Interviewer: What chemical problem does this site pose?

Designer: The target, a PqqD family protein from an uncultured Eubacterium species, mixes acidic side chains, hydrophobic patches and exposed strand backbone. A binder has to cover the greasy parts without burying polar groups that have no partner. The structures and outcomes here all come from computation, with none measured in a lab.

Interviewer: The target sequence is: MKQTDGYLLRKVAEDYVLVPYGKRTEEVSQLITLSETAAFIYQCAGVADSLDDLVQMVCREYAADAAVVREDVCNVLTVLKTQGVLS

The starting minibinder is: MKKKYRNYFGIPPGQAVEEKGEISVVGIKVYESKNGKLTAEEIIERYGKIAEGLKEIKEELIEIFKEEGNEEEVERIKNLLEAFIFSFKAAKN

The predicted pose of the binder on its target:
């Protein structure tokens, strides 16, 4: 999976924001915010070799059941792709 | 040591509506926070923190683009971030 160019991931207190820049400022009308977990998934998606690899990355970082993590990862990836920040 | 798992996606922006000089927030969804979902009170607190953080990011990016000599980008990012900041401040009216 590949992160779309033209976004800066920035931490804001306990949350994250994807700040558009360049041409993205002409295409984006609403700010995308991410929880810490969703931001971690976004970052790992850029380097993971597969969904299973991504799920394992999350399970290594967070205290959660793998089945729960897998469902959540799939949901987050779907939203990120629908929002156009991941391909 | 593993981190605590919070499974909400993000903080939904409020839709600020101004009528007759009053601003209200429309479309805020309440989330339970037991396993990562957020309460309405938690969302409102996060709005304030996100708005303040966006102000800092705006100033930082303006400085970067000014040093690059990109005045067009300075104006675009300033206007966009100001609109984003506004969408997160309405919950405190």
């Amino acid at each position: 999976m590949k992160q779309t160019d033209g976004y800066l991931l920035r931490k804001v207190a306990e949350d994250y924001v994807l700040v558009p820049y360049g041409k993205r400022t002409e295409e984006v009308s609403q700010l995308i915010t991410l929880s810490e977990t969703a931001a971690f998934i976004y970052q790992c998606a850029g380097v993971a070799d597969s969904l299973d690899d991504l799920v394992q990355m999350v399970c290594r970082e967070y205290a959660a059941d793998a089945a729960v993590v897998r469902e959540d990862v799939c949901n987050v990836l779907t939203v990120l792709k629908t929002q156009g920040v991941l391909s | 040591m593993k981190k605590k798992y919070r499974n909400y996606f993000g903080i939904p922006p409020g839709q600020a509506v101004e009528e007759k000089g009053e601003i209200s927030v429309v479309g805020i969804k309440v989330y339970e926070s037991k396993n990562g979902k957020l309460t309405a009170e938690e969302i409102i607190e996060r709005y304030g923190k996100i708005a303040e953080g966006l102000k800092e990011i705006k100033e930082e990016l303006i400085e970067i683009f000014k040093e690059e000599g990109n005045e067009e980008e300075v104006e675009r990012i300033k206007n966009l971030l100001e609109a984003f900041i506004f969408s997160f401040k309405a919950a405190k009216n």

Each mutant of the binder is compared with the parent, the best design so far. What does glutamate 60 to glycine do in the first helix?

Designer: Predicted binding is far weaker. Binder Glu60 forms a salt bridge with target Arg10, and with glycine there the binder has no reliable placement. Losing the charge pair may be responsible, though glycine can also destabilize a helix.

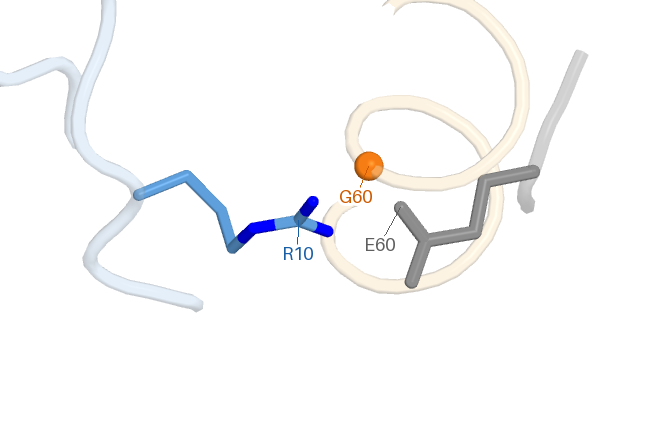
Glutamate 60 to glycine, laid onto the parent's pose near target Arg10, with the old side chain gray, the new one orange and target residues blue. The close-ups each come from a single predicted structure, whose polar contacts are dashed; the discussion ignores those that don't recur across predictions.

Interviewer: And lysine 3 to methionine, in the N-terminal loop, with arginine 46 to methionine in the first helix?

Designer: That mutant underperforms badly in silico. Binder Lys3 pairs with target Glu36 and Glu61, and binder Arg46 with target Glu14 and Asp15. Met3 keeps the backbone hydrogen bonds, but neither methionine can form salt bridges. Those losses probably matter, though their shares can't be separated.

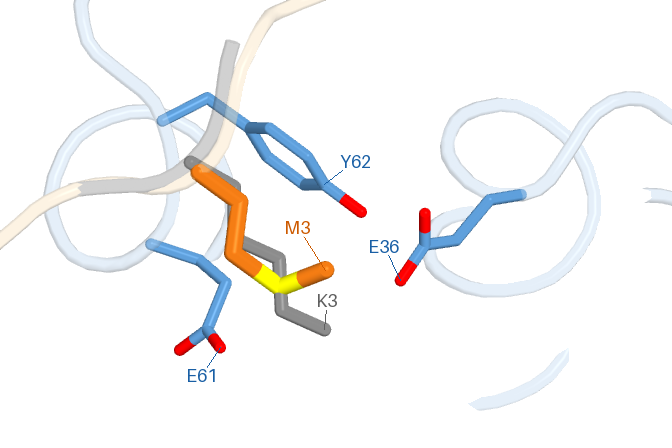
Lysine 3 to methionine, with target Glu36, Glu61 and Tyr62.

Interviewer: What about lysine 29 to glutamine, in the second strand, with tyrosine 47 to leucine in the first helix?

Designer: Predicted affinity is higher, and this becomes the parent. Neither old residue has a steady target contact, nor does Gln29, and Leu47 only grazes target Thr33. However, binder Ile50 now packs against target Asp15 and Thr33, and binder Leu54 against target Val12. The helix may seat better, but neither mutation can be credited alone.

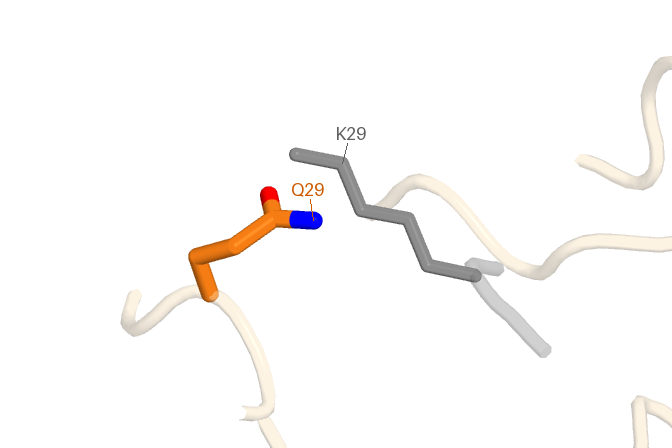
Lysine 29 to glutamine, with the old binder laid onto the new pose and no target residue close enough to draw.

Interviewer: How do phenylalanine 9 to valine and glycine 10 to phenylalanine fare in the first strand?

Designer: Together they outperform the parent in silico, so both are kept. Binder Phe9 lies against target Ala38, Asp72 and Val76, whereas Val9 lies against target Leu34 and Val76. Binder Gly10 only brushes the target, but Phe10 makes backbone hydrogen bonds with target Thr33, and binder Tyr8 gains one with target Ser35. Both new residues suit a strand, so I infer better pairing with the target's backbone.

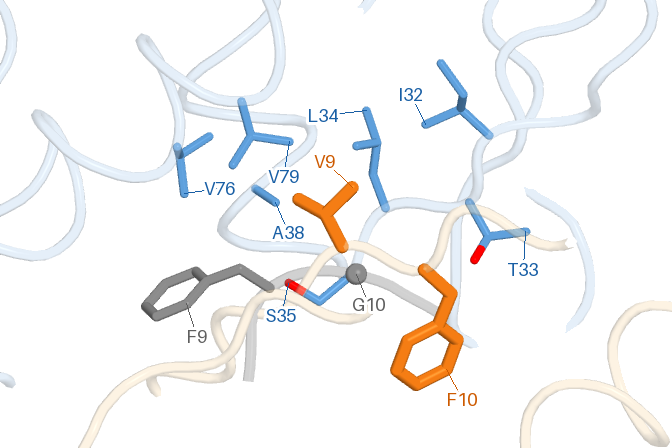
Phenylalanine 9 to valine and glycine 10 to phenylalanine, with target Thr33, Leu34, Ser35 and Val76 among the residues drawn.

Interviewer: Take tyrosine 8 to histidine, in that strand, with isoleucine 57 to glutamate in the first helix.

Designer: The mutant is inferior by the score. Binder Tyr8 hydrogen-bonds to target Asp15 and pairs with the backbone of target Ser35. His8 gives up both and turns toward target Thr37, Ala38 and Asp72 as the pose shifts. Binder Glu57 gains a salt bridge with target Arg10, which Ile57 only grazes, but that apparently cannot offset the rearrangement.

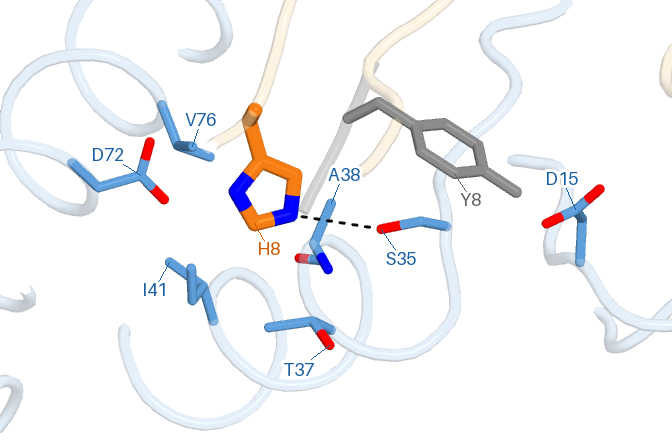
Tyrosine 8 to histidine, with target Asp15, Ser35, Thr37, Ala38 and Asp72 among its surroundings.

Interviewer: What happens with glutamate 32 to glutamine, in the second strand?

Designer: Predicted binding is stronger, making this the new parent. Neither side chain touches the target steadily. Elsewhere, binder Ile77 trades target Val19 for Tyr21 and Thr25. Removing a negative charge may help against an acidic target, but the contacts don't establish why.

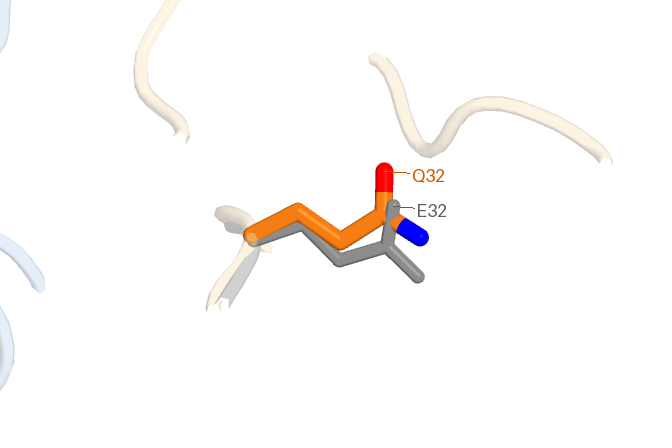
Glutamate 32 to glutamine, with no target residue near enough to show.

Interviewer: And lysine 3 to arginine?

Designer: Predicted affinity is essentially unchanged, so lysine stays. Binder Arg3 keeps the salt bridges to target Glu36 and Glu61 and adds a hydrogen bond to target Tyr62. Either positive side chain seems to serve.

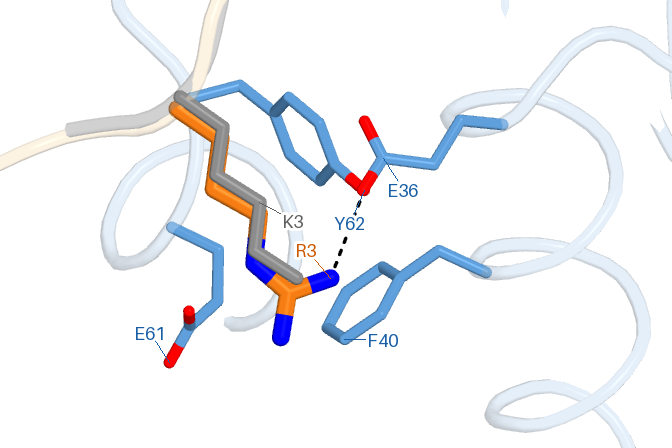
Lysine 3 to arginine, with target Glu36, Phe40, Glu61 and Tyr62.

Interviewer: In the second helix, what about glutamate 73 to glutamine with phenylalanine 84 to asparagine?

Designer: That pair is far inferior by the score. Binder Gln73 removes the like-charge approach of Glu73 to target Glu26 and hydrogen-bonds to the backbone of target Gly22. Binder Phe84 covers target Leu31 and Thr33, while Asn84 bonds to the backbone of target Ser29 and Leu31. Binder Arg6 also loses its salt bridge with target Asp15. I suspect the lost hydrophobic cover, although the mutations aren't separated.

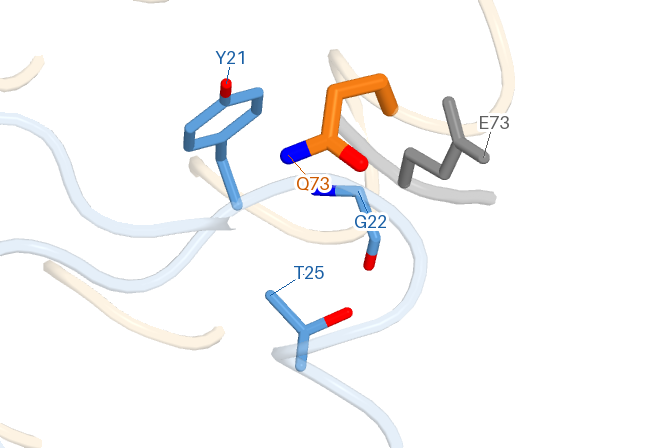
Glutamate 73 to glutamine near target Tyr21, Gly22 and Thr25, with the old binder laid onto the new pose.

Interviewer: How does arginine 76 to leucine do in the same helix?

Designer: It ties with the parent in silico and isn't kept. Binder Arg76 both hydrogen-bonds to target Thr25 and rests against it. Leu76 retains only the packing, suggesting that the hydrogen bond is dispensable.

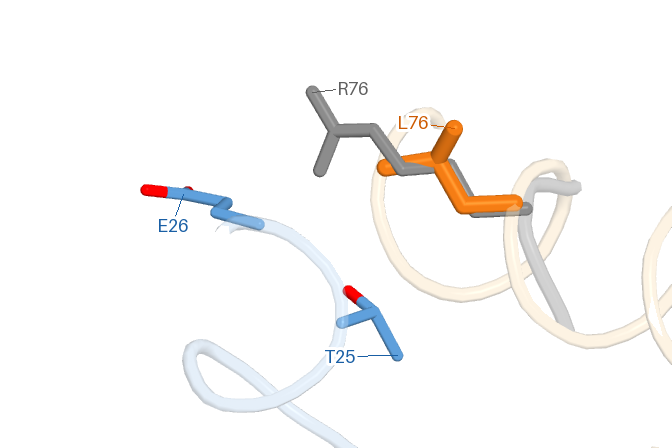
Arginine 76 to leucine, with target Thr25 and Glu26.

Interviewer: And glutamate 68 to leucine, in the first helix?

Designer: Predicted binding is about the same, so the parent stands. Binder Glu68 and Leu68 both lean on target Tyr21. Glutamate's methylene groups may already supply what that ring needs.

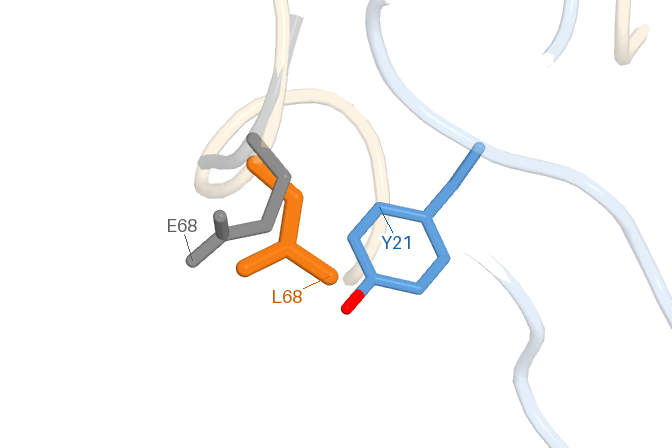
Glutamate 68 to leucine beside target Tyr21.

Interviewer: What does tyrosine 5 to isoleucine do in the N-terminal loop?

Designer: It lowers predicted affinity. Binder Tyr5 nestles among target Thr37, Tyr62, Ala64 and Val69 and hydrogen-bonds to target Asp72. Ile5 reaches only Tyr62 and Ala64 there, so it probably underfills the pocket as well as losing the polar link.

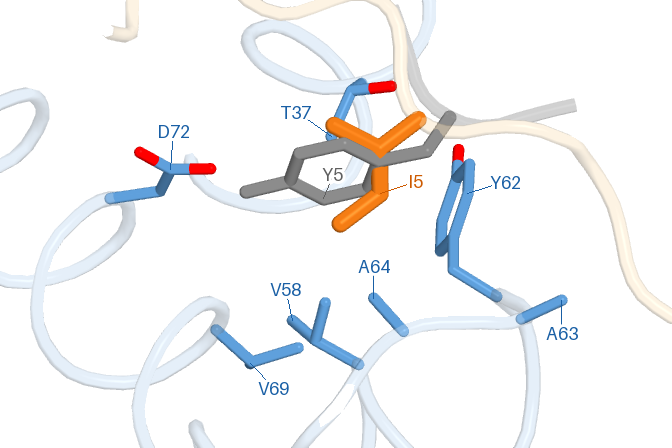
Tyrosine 5 to isoleucine, with target residues including Thr37, Tyr62, Ala64, Val69 and Asp72.

Interviewer: Consider lysine 2 to phenylalanine, in that loop, with phenylalanine 65 to leucine in the first helix.

Designer: The mutant underperforms in silico. Binder Lys2 hydrogen-bonds to the backbone of target Cys59, a bond that Phe2 loses while still packing nearby. Binder Phe65 spans target Leu8, Val19 and Tyr21, and the smaller Leu65 misses Val19. Either loss could contribute.

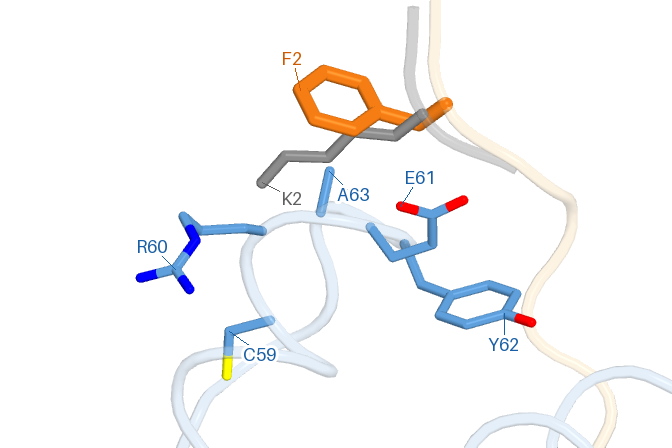
Lysine 2 to phenylalanine beside the target stretch from Cys59 to Ala63.

Interviewer: What about tyrosine 5 to phenylalanine?

Designer: Predicted binding is weaker. Binder Phe5 keeps the tyrosine's packing and also touches target Ile41 and Val58, but cannot hydrogen-bond to target Asp72. Binder Lys3 loses its salt bridge with target Glu61 too. Since isoleucine also lacks the hydroxyl, I infer that this group helps position the loop.

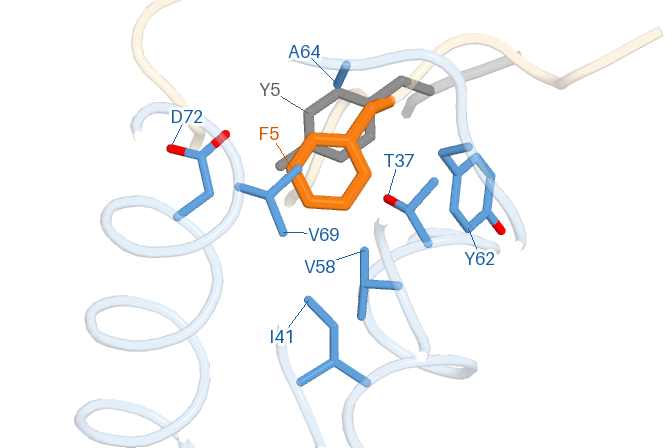
Tyrosine 5 to phenylalanine, with target Ile41, Val58, Tyr62 and Asp72 among the pocket residues.

Interviewer: And leucine 47 to alanine with leucine 61 to valine, both in the first helix?

Designer: Predicted affinity is much lower. Binder Ala47 loses the light touch of Leu47 on target Thr33, and binder Val61 hardly reaches target Arg10, which Leu61 packs against. Binder Arg6 also lets go of target Glu14 and Asp15. The direct losses look small for such a drop, so the shorter side chains may disturb the binder's own packing.

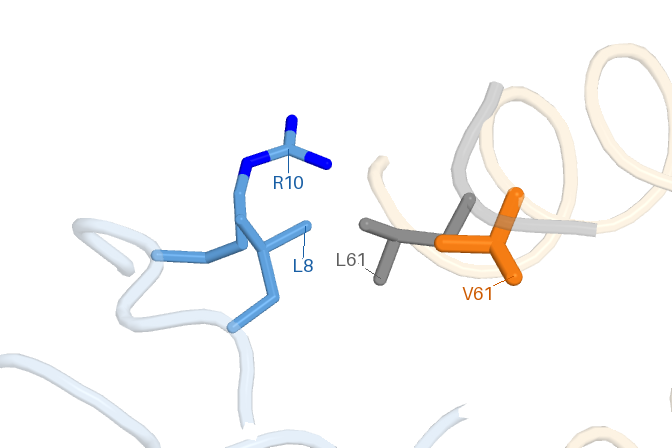
Leucine 61 to valine, with target Leu8 and Arg10.

Interviewer: How about phenylalanine 65 to tyrosine with glutamate 73 to asparagine?

Designer: By the score, the mutant is inferior. Binder Tyr65 hydrogen-bonds to the backbone of target Pro20 but leaves target Leu8 and Val19, which Phe65 covers. Binder Asn73 swaps the packing of Glu73 on target Gly22 and Lys23 for hydrogen bonds to target Gly22 and Thr25. The added polar bonds apparently don't repay the lost packing.

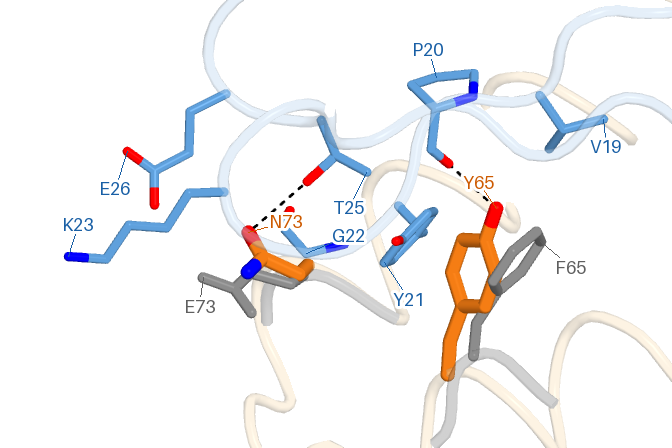
Phenylalanine 65 to tyrosine and glutamate 73 to asparagine, with target residues including Val19, Pro20, Tyr21, Gly22 and Thr25.

Interviewer: What does lysine 3 to glutamate do?

Designer: It weakens predicted binding. Binder Glu3 has no steady target contact, losing the salt bridges to target Glu36 and Glu61 along with its backbone hydrogen bonds. Binder Lys2 also releases target Cys59. Charge repulsion is the likely cause, consistent with arginine being tolerated here.

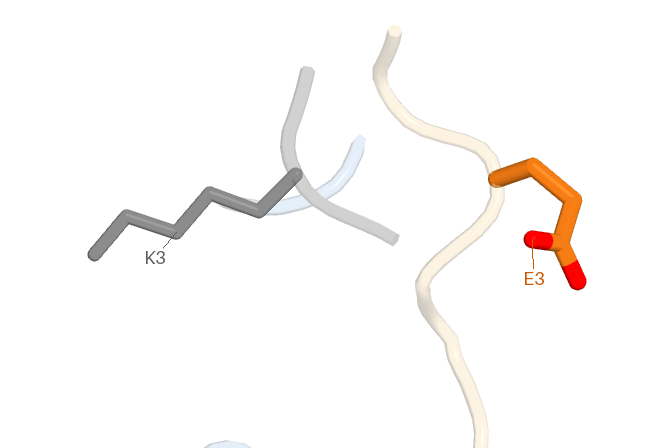
Lysine 3 to glutamate, with the old binder laid onto the new pose and no target residue within drawing range.

Interviewer: And glutamine 29 to valine with arginine 76 to tyrosine?

Designer: The pair underperforms by a wide margin in silico. Binder Gln29 grazes target Gln30 and Gln83, while Val29 makes no steady contact. Binder Tyr76 still rests on target Thr25 but hydrogen-bonds to the backbone of target Val28 instead. Leucine also gives up the Thr25 bond without penalty, so that loss is an unlikely cause, and the contacts leave the drop unexplained.

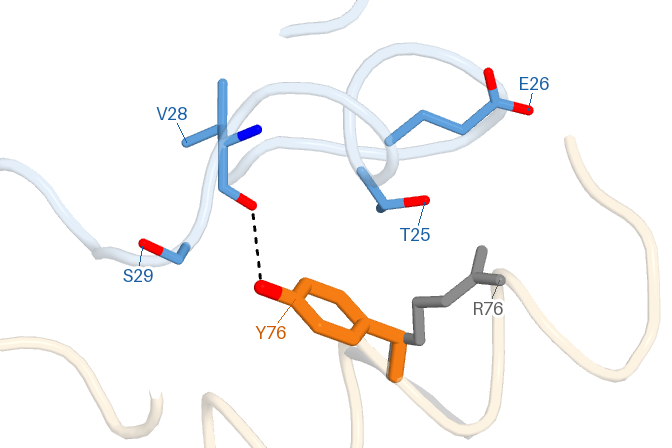
Arginine 76 to tyrosine, with target Thr25, Glu26, Val28 and Ser29.

Interviewer: Which design is best overall?

Designer: The one combining phenylalanine 9 to valine, glycine 10 to phenylalanine, lysine 29 to glutamine, glutamate 32 to glutamine and tyrosine 47 to leucine. It is far superior to the start by the score, and its interface is confidently predicted.

Its sequence is: MKKKYRNYVFIPPGQAVEEKGEISVVGIQVYQSKNGKLTAEEIIERLGKIAEGLKEIKEELIEIFKEEGNEEEVERIKNLLEAFIFSFKAAKN

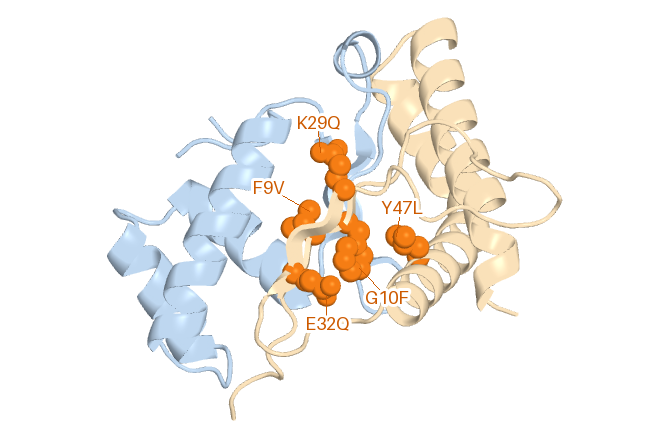
The final complex, with the target pale blue, the binder pale orange and side chains that differ from the start as orange spheres.

Interviewer: So what does this target want from a binder?

Designer: The predictions favor lysine or arginine at binder position 3, facing target Glu36 and Glu61, and tyrosine at 5, filling the pocket and bonding to target Asp72. They favor a strand of Tyr8, Val9 and Phe10 paired along target Thr33 to Ser35, and binder Glu60 opposite target Arg10. Away from the direct contacts, they prefer glutamine to glutamate at binder position 32, while 68 and 76 each tolerate leucine.

Less certainly, since the evidence comes from paired mutations, they favor binder Arg46 near target Glu14, leucines at binder positions 47 and 61, and phenylalanines at 65 and 84 over the target's hydrophobic patches. They argue against a negative charge at binder position 3, glycine at 60, dropping the Tyr5 hydroxyl, and trading hydrophobic packing for extra hydrogen bonds.